# Fitting a nanobody to an XRE-family regulator

How can a binder grip a surface where small nonpolar side chains lie among lysines and carboxylates? It must cover the hydrocarbon while leaving each charge a partner or access to water. The helices and loops at this site, on an XRE-family DNA-binding transcriptional regulator from Flavobacteriaceae, posed that problem.

Target sequence: MNIIRLKEVLKKKGVTGKELAEKVGVTAGSISNISNGSIPRSETLVKIAQALDVDIRELFVSTKKNKTDNEKLKDAVRNIQEVISSNE

Starting nanobody (VHH): QVQLVESGGGLVQAGGSLRLSCAASRRTFVLAPMAWFRQAPGKEREFVAKIGFSGGSTTYGDSVKGRFTISRDNAEYLVYLQMDSLKPEDTAVYYCAAEDFLYGPSGPTYKTYWGQGTQVTVSS

A model of the two together, with the target as the first chain:
């Protein structure tokens, strides 16, 4: 199972794996392996995140279901209204 | 050979506005933090603004904070400096800069590329 989002991040940034490899000081093959699910050392992950100017957490898939901000707000409003209603 | 080209300088009255542009090659621009510096006659080069490759990571010098805005267009390889509420003290040559950052066997190395500069003159 590939838990690394590097291929998606590179596409979004318009950056090739070769360009990233040169900047980070690794081979293009290493970047390809990471994009395909190889888990690099933490030092390499930090270098990648810094070079791409992203939070390191963006390099990983989420293990939690993400709600949109609108969905989060709607849930909060519903919970408040349920509390108000139960006071009667 | 020049890899960064500034434009948009000129003469403007105090309180006015100017927008500077910096054009870069893809090789100079990709993954590069970009910055503006300025140098008034007889003074050392002063930091003005910096923007990270993603565009959300901006830093400003204290003397320009709140008045100047740095932005970048990564599709066109352009960096801008919007200068508002200009003062005579802002008179200087403005330089675009790009940082080249490479990891090597002994750790990271840095090289800064500079443009030739554009003159901004703010009259009273």
């Amino acid at each position: 199972m590939n838990i690394i989002r590097l291929k998606e991040v590179l596409k979004k940034k318009g950056v090739t794996g070769k360009e990233l490899a040169e900047k980070v000081g690794v081979t293009a093959g290493s970047i390809s392996n990471i994009s395909n699910g190889s888990i690099p050392r933490s030092e390499t992950l930090v270098k990648i995140a810094q070079a791409l100017d992203v939070d390191i957490r963006e390099l990983f898939v989420s293990t939690k279901k993400n709600k949109t901000d609108n969905e989060k707000l709607k849930d909060a409003v519903r919970n408040i209204q349920e509390v108000i209603s139960s006071n009667e | 050979q020049v890899q960064l080209v500034e434009s948009g300088g000129g003469l403007v009255q105090a309180g006015g506005s100017l927008r500077l542009s910096c054009a870069a090659s893809r090789r100079t621009f990709v993954l590069a933090p970009m910055a503006w510096f300025r140098q008034a006659p007889g003074k050392e080069r002063e930091f003005v603004a910096k923007i990270g490759f993603s565009g959300g990571s901006t830093t400003y010098g204290d003397s320009v904070k709140g008045r100047f805005t740095i932005s970048r267009d990564n599709a066109e390889y352009l960096v801008y400096l919007q200068m508002d509420s200009l003062k005579p003290e802002d008179t200087a040559v403005y330089y675009c800069a790009a940082e080249d950052f490479l990891y090597g066997p002994s750790g990271p190395t840095y090289k800064t590329y500079w443009g030739q500069g554009t003159q901004v003159t703010v009259s009273s």

All structures and outcomes were computed rather than measured, with each change judged from its predicted interface. Numbering is sequential along each chain, not by an antibody scheme.

Initially, the binder's CDR1 loop lay against target G14, V15, E19, K23 and L52. CDR2 met target K13, V15 and D53, while CDR3 reached E22, K23, V24, K47 and Q50. Each step modified the template, meaning the best design so far. Changed residues always belong to the binder.

## Step 1: D100F/Y103A

Grafting D100F/Y103A onto the template loosened its predicted grip. In CDR3, D100 had formed a salt bridge with target K23, while Y103 had rested on target V24 and K47 and hydrogen-bonded to Q50 and the K23 backbone. The variant could not be placed reliably. Losing either the charge or the ring may have been responsible, and the template stayed.

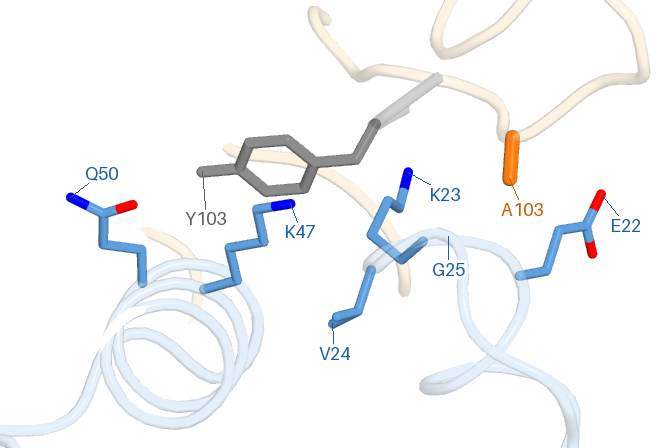
Y103A laid onto the earlier pose near target K23, V24, K47 and Q50, with the old side chain gray, the new one orange and target residues blue. Throughout, dashed lines are the polar contacts of just the one model drawn; the text goes by what most predictions agree on, which may be fewer bonds.

## Step 2: L31F/G52S

L31F/G52S was predicted to bind better than the template. In CDR1, L31 had touched target V15, K23 and L52, whereas F31 spread across V15, E19, L20, K23 and A51. In CDR2, G52 had only grazed target D53, but S52 hydrogen-bonded to it.

Elsewhere, binder F101 gained a backbone hydrogen bond to target K23, while binder S54 lost those to target K13 and the D53 backbone. Either change could have helped, and both were carried forward.

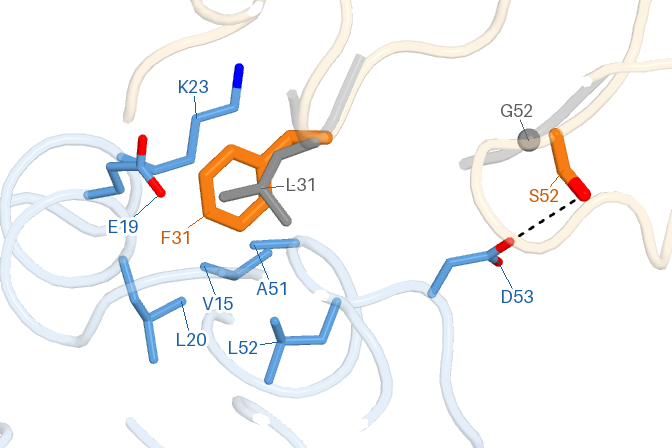
L31F/G52S with target V15, E19, L20, K23, A51 and D53.

## Step 3: F53L

With F53L, predicted binding worsened. F53 in CDR2 had packed against target V15 and D53, its backbone hydrogen-bonding to the latter. Leucine left the pose uncertain, suggesting that a branched side chain could not replace a flat ring here. F53 stayed.

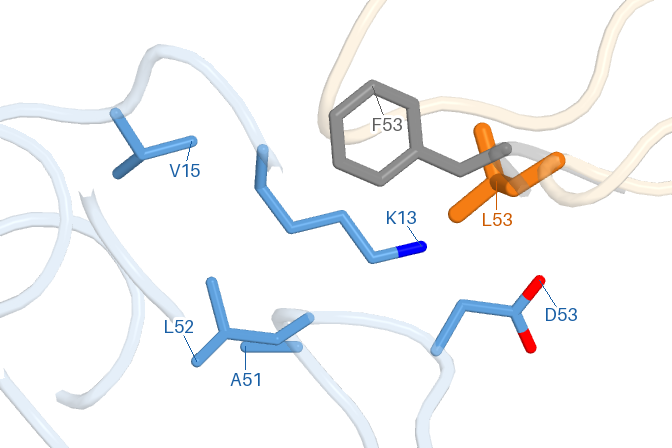
F53L near target V15, L52 and D53.

## Step 4: L102I/Y103R

L102I/Y103R brought a large predicted impairment and was dropped. In CDR3, L102 had leaned on target K23, and Y103 had covered target V24 and K47. No dependable pose emerged. Arginine may have been repelled by the lysines, though isoleucine's branching near the backbone could also have strained the loop.

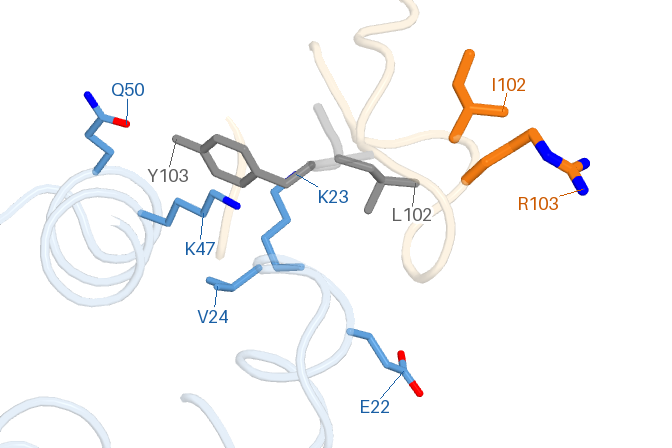
L102I/Y103R laid onto the earlier pose near target K23, V24, K47 and Q50.

## Step 5: P108R

P108R was a predicted improvement on the template and was kept. P108 in CDR3 had made no consistent contact, and arginine only brushed target Q50. Meanwhile, binder L102 lost its packing on target K23, and binder Y103 its backbone hydrogen bond there. These contacts did not explain the gain.

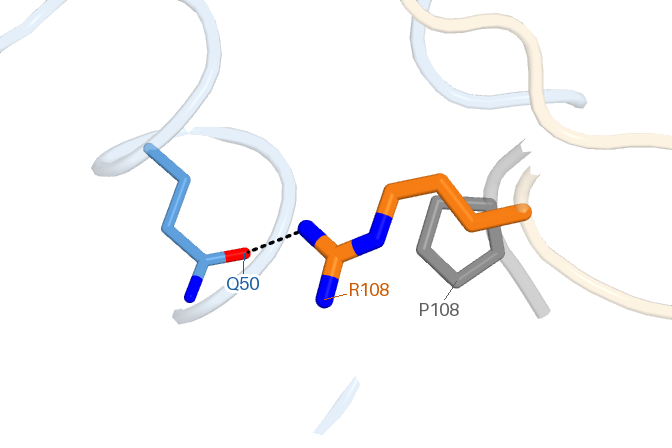
P108R beside target Q50.

## Step 6: Y103F

Introducing Y103F raised the predicted affinity. Tyrosine had hydrogen-bonded to target Q50. Phenylalanine gave up that bond, retained the packing on V24 and K47, and settled against Q50 and A51 too. Without a hydroxyl to satisfy, the ring perhaps sat more snugly on this hydrocarbon surface. F103 joined the template.

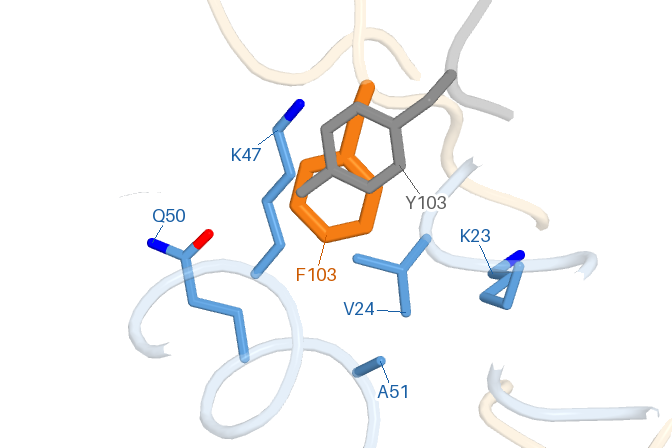
Y103F among target K23, V24, K47, Q50 and A51.

## Step 7: F31Q

Putting F31Q into the template greatly loosened its modelled grip. F31 had covered target V15, L20 and A51 and lain along E19 and K23. Glutamine yielded no trustworthy pose, plausibly because its amide was costly to bury among nonpolar groups. F31 remained.

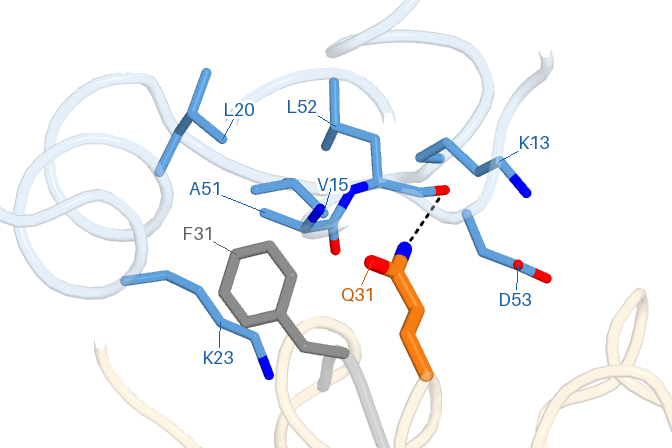
F31Q near target V15, L20, K23 and A51.

## Step 8: F31W/S52T

F31W/S52T was predicted to bind far worse than the template and was discarded. Tryptophan kept phenylalanine's partners and added target L52, but threonine lost serine's hydrogen bond to target D53. Binder F53 and S54 also lost their backbone bonds to D53, and F53 left target V15. Either enlarged side chain could have displaced CDR2.

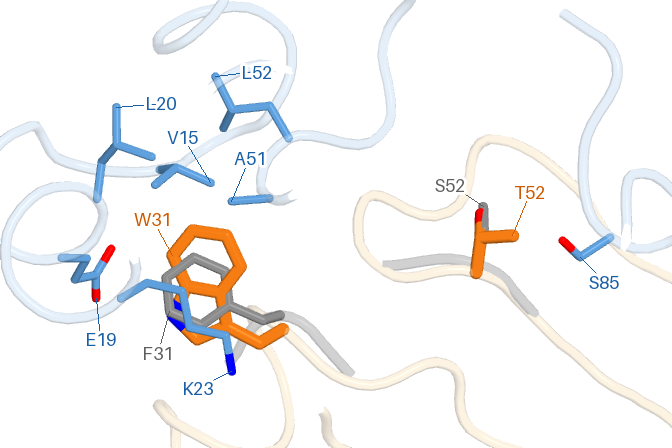
F31W/S52T, with the old binder laid onto the new pose, near target V15, E19, L20, K23, A51 and L52.

## Step 9: F101L

With F101L, computed binding worsened sharply. F101 in CDR3 had packed on target K23 and A51. Leucine preserved the backbone hydrogen bond to K23 but packed on Q50 instead. Binder S52 and F53 lost their hydrogen bonds to target D53, suggesting that this ring helped seat CDR2 as well. F101 was retained.

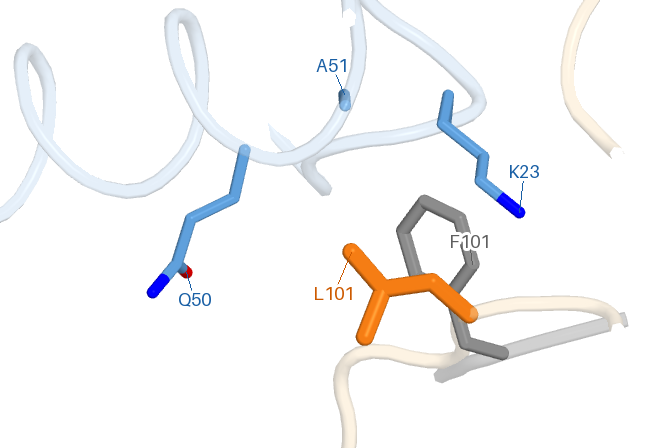
F101L with target K23, Q50 and A51.

## Step 10: S54T

S54T caused a large predicted impairment. S54 in CDR2 had held target D53 through backbone and side-chain hydrogen bonds. Threonine lay against target K13 instead, and binder S52 and F53 lost their bonds to D53 too. One extra methyl group apparently crowded this arrangement, so serine stayed.

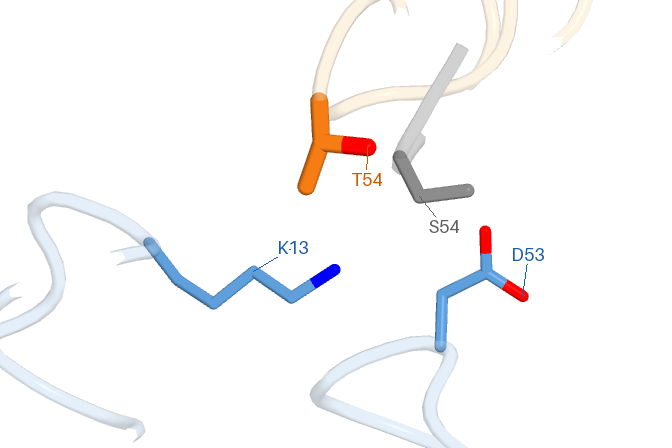
S54T with target K13 and D53.

## Step 11: R26L

R26L marked a steep predicted regression from the template. R26 in CDR1 had formed a salt bridge with target E19 and a hydrogen bond to the G14 backbone. Leucine could do neither and found no stable contact.

Binder T28 now touched target K23 and binder F53 touched K13, while CDR2 lost hydrogen bonds to target D53. Arginine probably helped orient the whole binder, and it was retained.

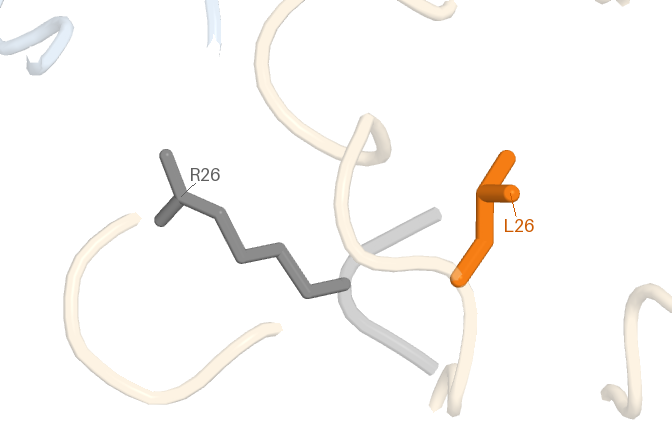
R26L, with the old binder laid onto the new pose and no target residue close enough to draw.

## Step 12: F53Y

Introducing F53Y left the predicted affinity about the same. Tyrosine preserved the packing on target L52 and D53 and the backbone bond to D53, though contact with V15 lapsed, as did binder R108's contact with target Q50. Given the leucine result, the ring seemed to matter more than the hydroxyl. The template kept F53.

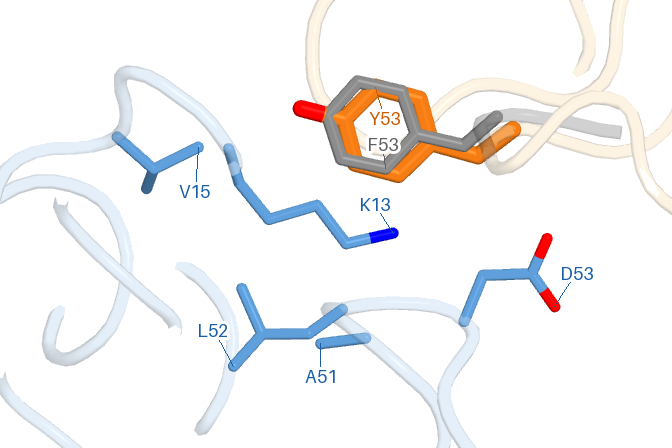
F53Y near target V15, L52 and D53.

## Step 13: F31H/R108N

Grafting on F31H/R108N greatly loosened the predicted grip, and neither change was kept. F31 had covered the patch around target V15 and L20, and R108 had rested on target Q50. The variant's placement was uncertain. Polar histidine may have suited that patch poorly, as glutamine seemed to, but its effect could not be separated from asparagine's.

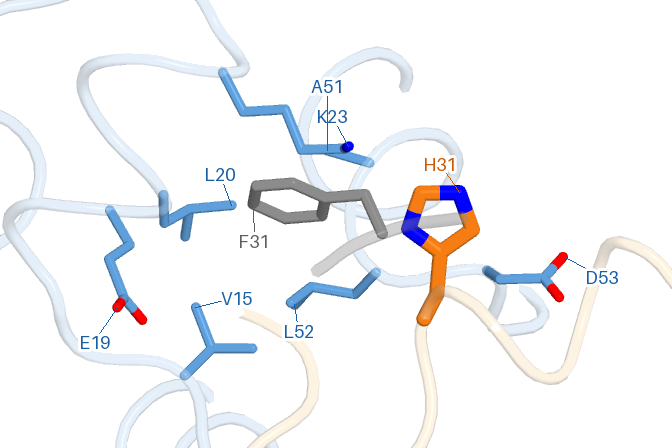
F31H near target V15, E19, L20, K23 and A51.

## Step 14: E99L

E99L was predicted to bind better than the template and was adopted. Neither side chain at this CDR3 position touched the target consistently, and binder R108 lost its packing on target Q50. The contacts offered no explanation, although an indirect effect on loop shape was possible.

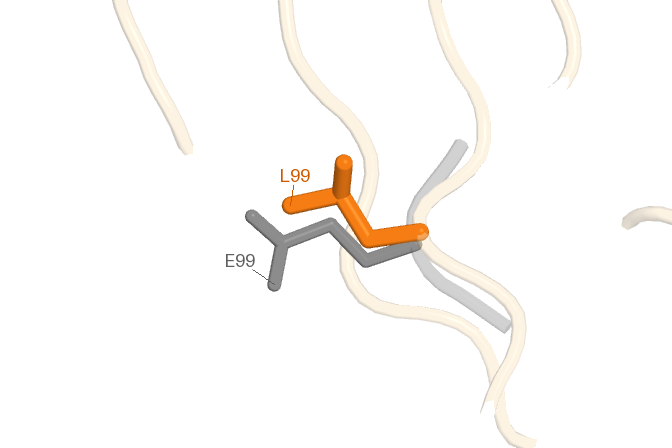
E99L, with no target residue close enough to draw.

## Step 15: F103E

With F103E, predicted binding worsened greatly. F103 had lain across target K23, V24, K47, Q50 and A51. Glutamate might have paired with a lysine, yet it produced no credible pose. The ring had probably been using the lysines' hydrocarbon stems, where a carboxylate would be a poor substitute. F103 stayed.

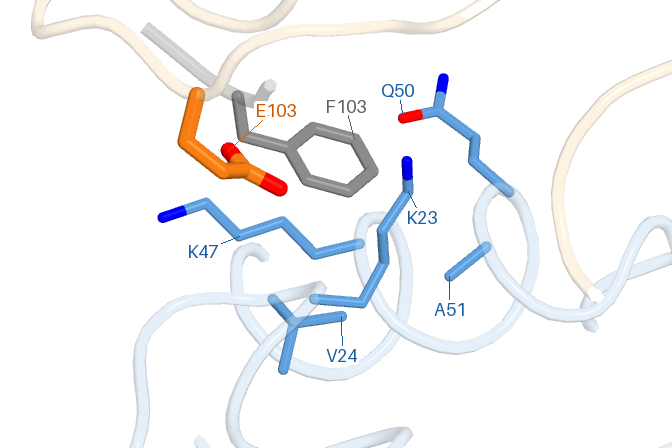
F103E near target K23, V24, K47, Q50 and A51.

## Step 16: S54Y

S54Y brought a large predicted impairment and was rejected. Like threonine, tyrosine traded serine's hydrogen bonds with target D53 for packing on K13, and binder F53 lost its backbone bond to D53. Both replacements carried a hydroxyl, so serine's small size was probably what mattered.

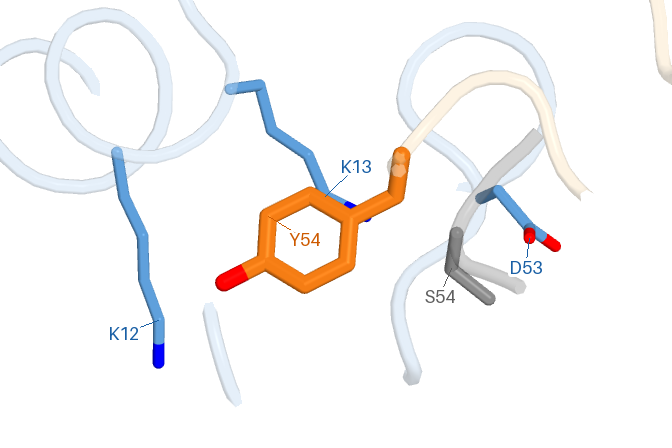
S54Y near target K12, K13 and D53.

## The resulting design

The best design carried L31F/G52S/E99L/Y103F/P108R. It had a confidently modelled interface and was predicted to bind far better than the starting nanobody.

Final sequence: QVQLVESGGGLVQAGGSLRLSCAASRRTFVFAPMAWFRQAPGKEREFVAKISFSGGSTTYGDSVKGRFTISRDNAEYLVYLQMDSLKPEDTAVYYCAALDFLFGPSGRTYKTYWGQGTQVTVSS

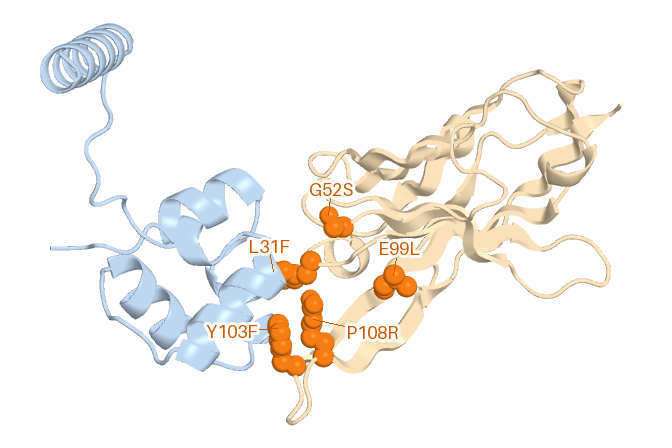
The final complex, with the target pale blue, the binder pale orange and side chains that differ from the start as orange spheres.

## What the predictions favor

The predictions favored aromatic rings over the target's nonpolar surfaces. Binder F31 covered target V15, L20 and A51, binder F101 lay on target K23 and A51, and binder F103 spanned the patch around target V24 and K47. Binder position 53 accepted phenylalanine or tyrosine against target L52 and D53.

Polar contacts framed these rings. Binder R26 paired with target E19 and the G14 backbone, and the small serines at binder positions 52 and 54 hydrogen-bonded to target D53. Binder D100 kept its salt bridge to target K23, though it was never changed alone. L99 and R108 were also favored in the binder, for unclear reasons.

The predictions argued against glutamine at binder position 31, glutamate at 103, leucine at 26, 53 or 101, and larger replacements for S54. Extra packing was no safe trade when the hydrogen bonds around target D53 were lost.